The starting design was a 76-residue minibinder that lay with two helices against a mostly loop-built surface of the peptide-methionine (R)-S-oxide reductase from Dehalogenimonas. All structures and binding effects described here were computed, and none was measured.

Target sequence: MSLELSRKVDDDARTFNILTPEEERIIVHKGTEPPGTGKYNKFFREGIYRCKRCNTPLFKSDTKFDSGCGWPSFDDAIPGAVKEIPDPDGRRMEIVCAACGGHLGHVFRGEHKTPKDTRMCVNSLSIDFNPEKEPKK

Starting binder sequence: SPEAEMQRYVPGFQRSMAEFVRENRAELAAAGGGDRERLRRQIAENQAGFEENMDMLPPEVRAKLIRQFREMLAAQ

Computed backbone of the complex, before any changes:
């Protein structure tokens, strides 16, 4: 998946941000941040969260909530921005950036904790926050 | 051991601390007059939330990291 996405993007066009080794472990190799350590875990501010690898807008700040799980949590994504893929063992649903395939984390439903009944649990290292004027819906 | 396991978390906290300080300095330096006070309040709230995450660490480790974090923020 990630190698195909890299090959699809022209080398003379800006395509992916340069990632640190820790960011590569998460975004490319589907690792998970230790709980509580991410800079966005208890972070709340108006703006947009973009994919760290390709800058695609993924989440609006008004969908972010404190789930208590140790990772940033969102109850919805920008339409079309996120793709869900079953984990190989069938237990969890991985979420990836729909544009570049970069790993974000997992989505959980059926917990009945919010009206949308959806918790997108995302690694801080997979996303980058941009403070913007409140976007129009 | 439990203590050794918690030490594995320290590099992640230190990375996040450094990023927090760098980004907030840059934003405060760029902020216009009216926005600066609002940004300071947001930074203080997010700092408090970030420090709360360190409650999972052994008290000695937590105290050291929070002292480092606050020193970095105070140096501006």
């Amino acid at each position: 998946m990630s190698l195909e996405l890299s090959r699809k993007v022209d080398d003379d066009a800006r395509t992916f941000n340069i990632l640190t080794p820790e960011e590569e472990r998460i975004i490319v190799h589907k690792g998970t941040e230790p709980p509580g350590t991410g800079k966005y875990n208890k972070f709340f501010r108006e703006g947009i969260y973009r994919c760290k690898r390709c800058n695609t807008p993924l989440f609006k700040s008004d969908t972010k909530f404190d789930s208590g799980c140790g990772w940033p949590s969102f109850d919805d994504a920008i339409p079309g921005a996120v793709k869900e893929i079953p984990d190989p063992d069938g237990r969890r649903m991985e979420i990836v950036c729909a544009a570049c395939g970069g790993h974000l984390g997992h989505v959980f439903r059926g917990e009945h904790k919010t009206p949308k009944d959806t918790r997108m649990c995302v690694n801080s290292l997979s996303i980058d926050f941009n403070p913007e004027k409140e976007p129009k819906k | 051991s439990p203590e050794a396991e918690m030490q594995r978390y320290v590099p992640g906290f230190q990375r996040s601390m450094a990023e927090f300080v760098r980004e907030n300095r840059a934003e405060l330096a760029a902020a216009g007059g009216g926005d600066r006070e609002r940004l300071r309040r947001q930074i203080a709230e997010n700092q408090a939330g970030f420090e709360e995450n360190m409650d999972m660490l052994p008290p000695e480790v937590r105290a050291k990291l929070i002292r480092q974090f606050r020193e970095m923020l105070a140096a501006q």

On the binder's first helix, Y9 and F13 covered the target's P34 to T37 stretch, S16 hydrogen-bonded to the loop backbone, and glutamates paired with target K39 and R45. The second helix ran past target N41 through R45, making largely polar contacts. Each candidate was made from the best design so far, called the reference, and compared with it.

## Candidate 1

The mutations were F to S at position 13, R to I at position 15, N to D at position 46 and G to Y at position 49. F13 had rested on target G36 and T37, while N46 touched F43 and hydrogen-bonded to the F44 backbone. R15 and G49 had only grazed the target.

The modelled interaction became much weaker, and the binder could not be placed reliably. Losing an aromatic ring or crowding the glycine site could have contributed, but the effects could not be separated.

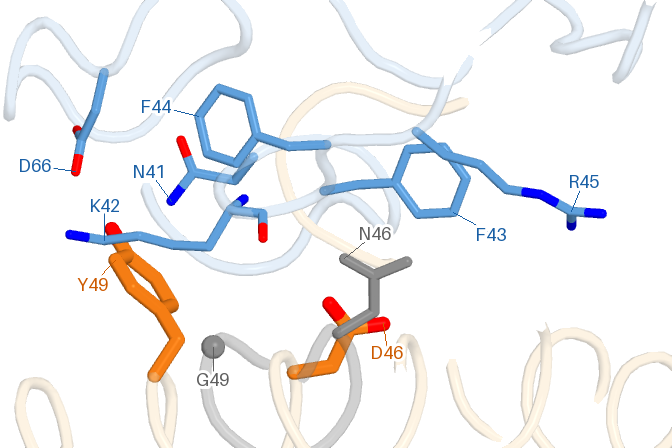
G to Y at position 49 and N to D at position 46, overlaid on the reference pose near target K42 through R45, with old side chains gray, new ones orange and target residues blue. The close-ups each come from a single predicted structure, whose polar contacts are dashed; a bond that most other predictions lack is treated as absent in the text.

## Candidate 2

This candidate combined E to D at positions 27 and 52 with N to Y at position 53. The glutamates had formed salt bridges with target R45 and K42, respectively. N53 had nestled against target G36, N41 and K42, hydrogen-bonding to N41.

It was far inferior by the score, with no dependable pose. Aspartate keeps the charge but shortens the reach, and tyrosine may have been too large for the asparagine's niche.

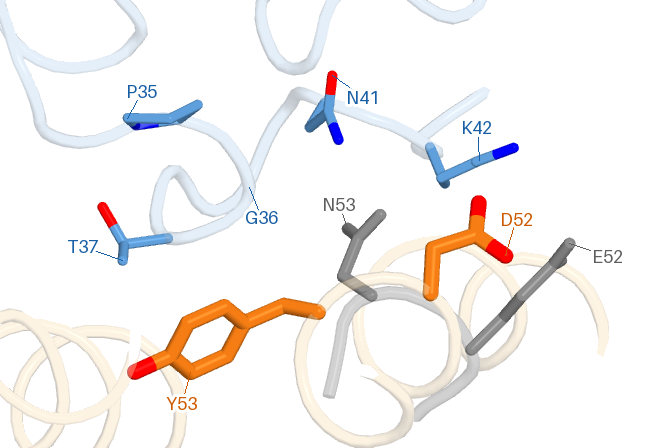
N to Y at position 53 and E to D at position 52, superimposed on the reference pose beside target G36, N41 and K42.

## Candidate 3

Here the changes were Y to I at position 9, G to R at position 12, L to D at position 39 and N to E at position 53. Y9 had covered target P34, P35 and T37, and N53 had bonded to N41. G12 and L39 had brushed target T37 and R45, respectively.

Predicted binding weakened, and the placement was uncertain. Removing a ring that suited the prolines was one plausible cost among several.

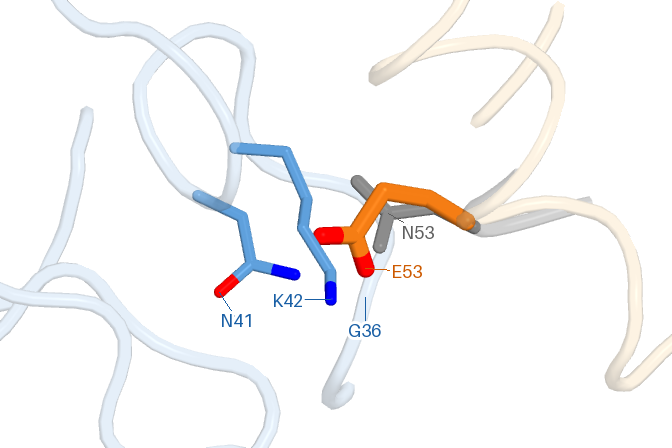
N to E at position 53, overlaid on the reference pose with target G36, N41 and K42.

## Candidate 4

The mutations were E to K at position 19, E to R at position 27, L to M at position 39 and Q to N at position 42. E19 had paired with target K39. The other three had met target R45: E27 by a salt bridge, Q42 by a hydrogen bond and L39 only lightly.

The modelled interaction weakened sharply, leaving no trustworthy pose. The charge reversals would have set positive side chains against a positive patch, so repulsion was a reasonable suspect.

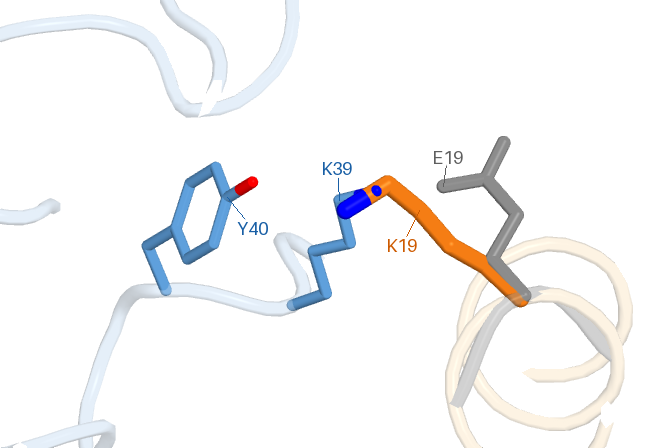
E to K at position 19, laid onto the reference pose near target K39 and Y40.

## Candidate 5

This set comprised E to F at position 23, N to L at position 46, G to P at position 49 and F to Y at position 50. Binder E23 had paired with target K39, though close to the like-charged D128, and N46 had engaged F43 and F44. G49 and F50 had made glancing contacts.

By the score it was greatly inferior, and its position was unresolved. Polar partners were removed, and proline could also have distorted the second helix.

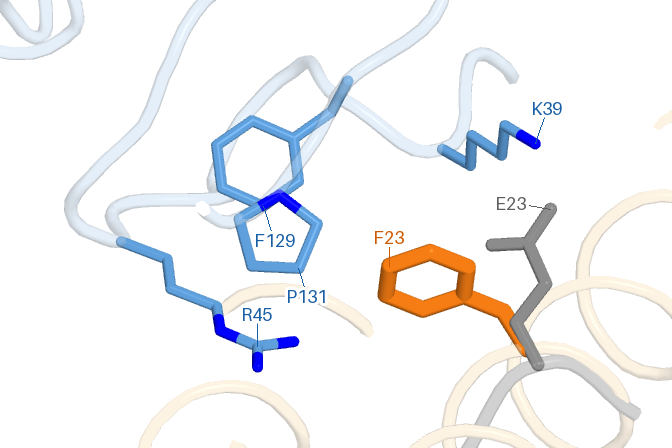
E to F at position 23, overlaid on the reference pose among target K39, R45, F129 and P131.

## Candidate 6

The only mutation was E to I at position 52, where the glutamate had formed a salt bridge with target K42.

The modelled interaction got weaker, and no reliable pose emerged. Isoleucine cannot compensate a lysine's charge, which suggested that an acidic partner was useful here.

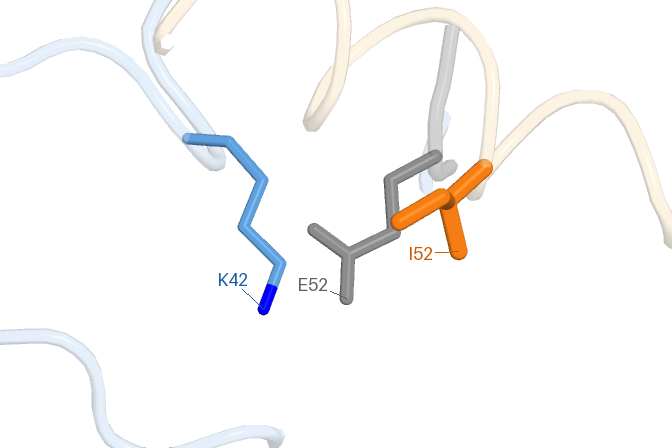
E to I at position 52, shown with target K42.

## Candidate 7

E to D at position 27 and N to Y at position 53 returned, now with E to Q at position 52. The original residues had bonded to target R45, N41 and K42, respectively.

The result was again far inferior by the score, without a credible placement. Since a neutral amide and an aspartate at position 52 gave similar outcomes, suspicion fell on the shared mutations.

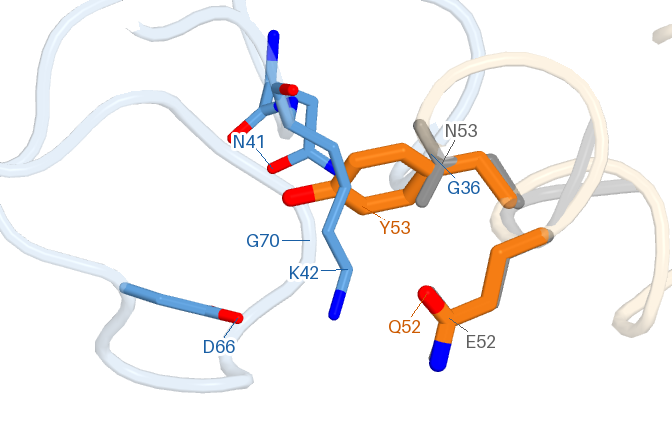
N to Y at position 53 and E to Q at position 52, superimposed on the reference pose near target G36, N41 and K42.

## Candidate 8

The changes were S to G at position 16, E to T at position 27, F to K at position 50 and E to Q at position 52. S16 had hydrogen-bonded to the backbone of target T37 and K39, and F50 had skimmed T37, G38 and K42. The glutamates had paired with target R45 and K42.

Predicted binding was much weaker, and the pose was undetermined. Losing the hydroxyl and the acids while adding a lysine probably suited this basic loop poorly.

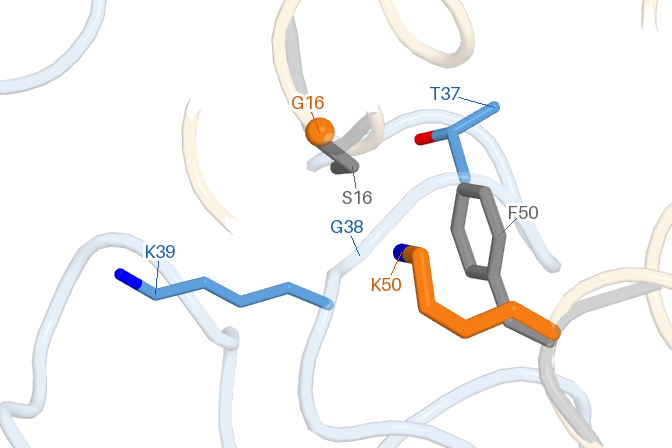
S to G at position 16 and F to K at position 50, overlaid on the reference pose by target T37, G38 and K39.

## Candidate 9

The only mutation was Q to E at position 42. The glutamine had lain against target R45 and hydrogen-bonded to it.

The modelled interaction got stronger, and this became the reference. E42 formed a salt bridge with R45, probably benefiting from added charge at almost unchanged size. The gain came despite binder E19 now sitting near the like-charged target E23.

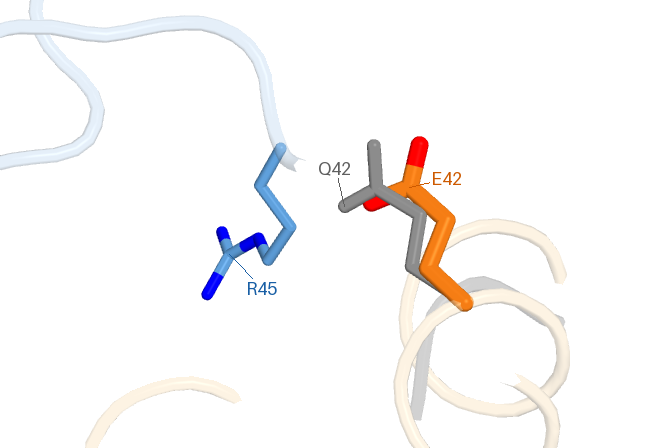
Q to E at position 42, shown with target R45.

## Candidate 10

S to L at position 16 replaced the serine that touched target K39 and hydrogen-bonded to the backbone of T37 and K39.

This candidate was inferior by the score. L16 still touched K39, but the hydrogen bonds were gone. Binder Y9 also lost target P35, and F13 lost G36 and T37, suggesting that the larger side chain had displaced the helix. A salt bridge from binder E52 to target K42, absent in the current reference, reappeared without making up the difference.

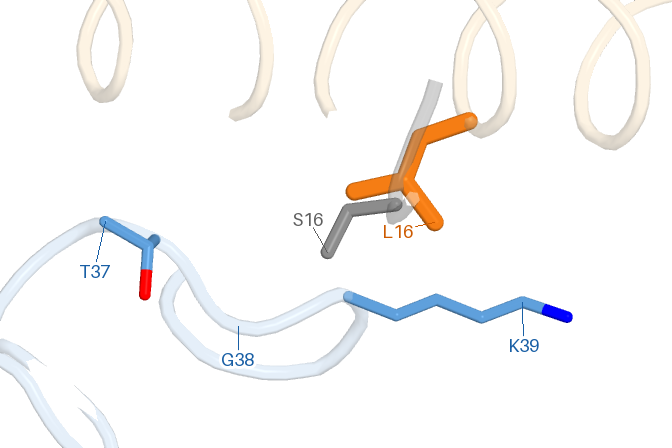
S to L at position 16, beside target T37, G38 and K39.

## Candidate 11

N to Y at position 53 was now tested alone. In the reference, N53 sat against target G36 and N41 and hydrogen-bonded to the latter.

The modelled interaction became far weaker, with no dependable pose. Tyrosine alone could therefore have accounted for candidates 2 and 7, probably because its ring did not fit this close polar contact.

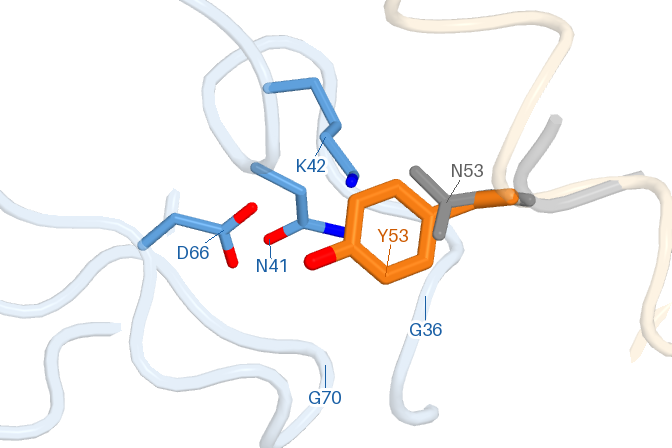
N to Y at position 53, with target G36, N41 and K42 nearby.

## Candidate 12

The mutations were R to L at position 15, E to D at position 19, N to A at position 24 and E to G at position 27. R15 had rested on target L125, and N24 had brushed R45. E19 and E27 had paired with target K39 and R45.

The score put it far below the reference, and its placement was unreliable. Shortened reach toward K39 and a helix-loosening glycine were possible causes, though neither was isolated.

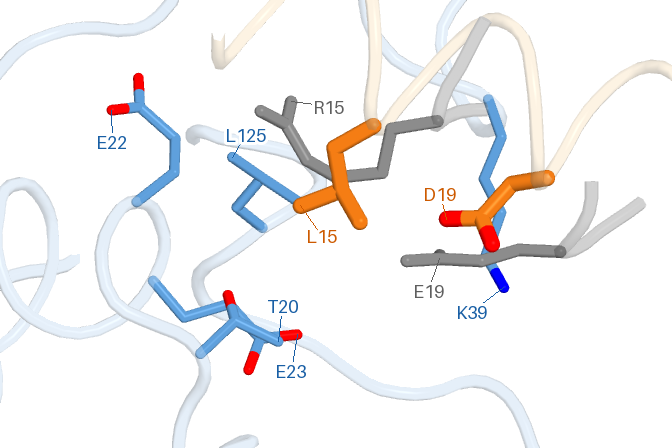
E to D at position 19 and R to L at position 15, near target E22, E23, K39 and L125.

## Candidate 13

This candidate combined E to F at position 27, A to V at position 31, and N to D at positions 46 and 53. E27 had paired with target R45, while A31, in a loop, had no persistent contact. N46 had engaged target F43 and F44, and N53 had engaged G36 and N41.

It was superior by the score and became the reference, carrying all four mutations forward. F27 lay against target F129 and P131, while V31 stayed clear. The aspartates kept the asparagines' contacts and added salt bridges, D46 to R45 and D53 to K42. Binder E23 and N24 gained hydrogen bonds to target Y40 and R45, respectively, and L39 settled against R45, though E42 lost its salt bridge.

D46 may have taken over the charge pairing with R45 while F27 added nonpolar contact, but no single mutation could be credited. D46 had also appeared in candidate 1, so its context evidently mattered.

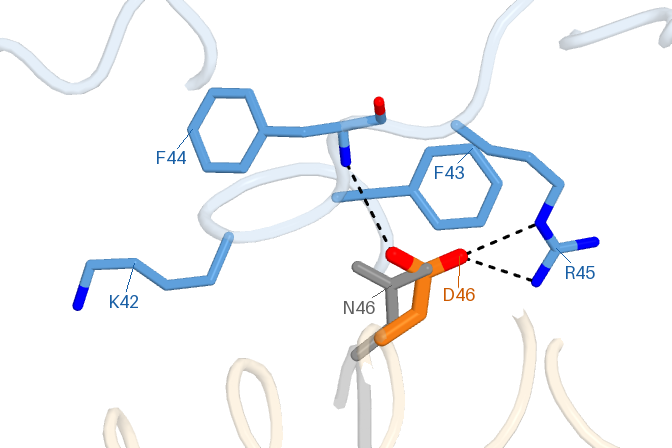
N to D at position 46, alongside target K42, F43, F44 and R45.

## Candidate 14

The changes were G to A at position 12, A to R at position 30 and R to K at position 38. G12 had grazed target T37, and the other two had no persistent target contact.

The modelled interaction strengthened, and all three entered the reference. A12 fitted against target P34 and T37, while R30 and K38 remained out of steady contact. A methyl group filling a small gap and stabilizing the helix was a plausible explanation, although alanine was never tested alone.

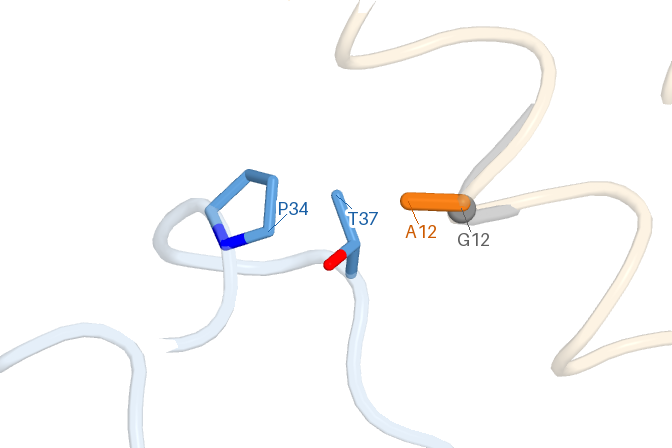
G to A at position 12, next to target P34 and T37.

## Candidate 15

The mutations were F to V at position 27, L to V at position 39 and D to S at position 53. F27 had contacted target F129 and P131, and L39 had leaned on R45. D53 had touched target G36 and bonded to N41 and K42.

Predicted binding became much weaker. Neither valine kept a steady contact, and S53 only skimmed its neighbors. Binder D46 drew against target R45, but the E23 bond to target Y40 and the E52 bridge to target K42 disappeared. The smaller side chains apparently fell short of their partners.

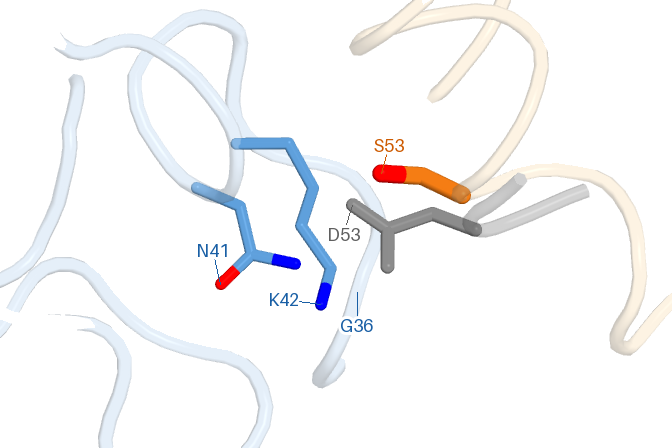
D to S at position 53, near target G36, N41 and K42.

## Candidate 16

R to V at position 15 replaced an arginine that lay against target E22 in the reference.

The candidate was inferior by the score. V15 touched target L125 instead. That nonpolar contact may not have repaid the loss of a positive charge near E22, and valine also favors helices less than arginine does.

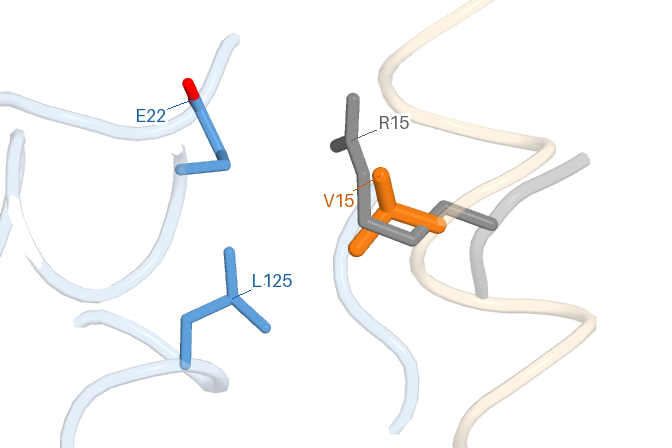
R to V at position 15, shown with target E22 and L125.

## The final design

Candidate 14 was the best overall, far superior to the start by the score and with a confidently predicted interface. It retained the mutations of candidates 9, 13 and 14.

Final binder sequence: SPEAEMQRYVPAFQRSMAEFVRENRAFLARVGGGDREKLRREIAEDQAGFEEDMDMLPPEVRAKLIRQFREMLAAQ

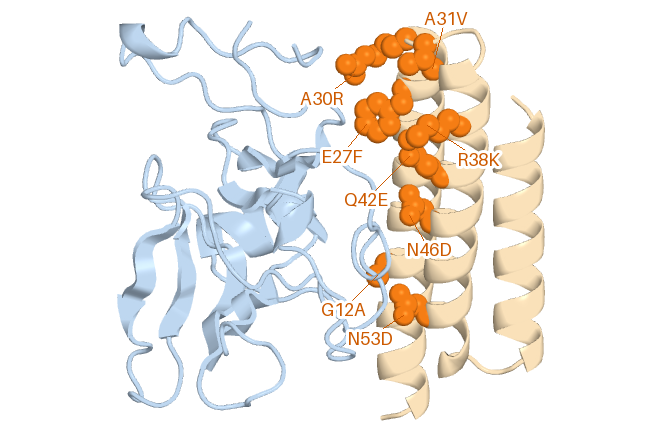
The final complex, with the target pale blue, the binder pale orange and side chains that differ from the start as orange spheres.

The predictions favored a close fit along the target's P34 to K39 loop, with aromatic binder residues at positions 9 and 13, alanine at 12 and a small hydrogen-bonding serine at 16. Acidic side chains suited the basic patch: binder E19 and E23 faced target K39, E52 and D53 faced K42, and E42 and D46 faced R45. At the edges, binder F27 reached target F129 and P131, L39 supported R45, and R15 lay against E22. Single mutations supported the choices at positions 15, 16, 42 and 52, while the others rested on contacts and combined changes.

The predictions argued against bulky replacements at positions 16 and 53, a nonpolar residue at 52 and valine at 15. More tentatively, they disfavored positive charges facing the basic patch and side chains too short to reach their partners.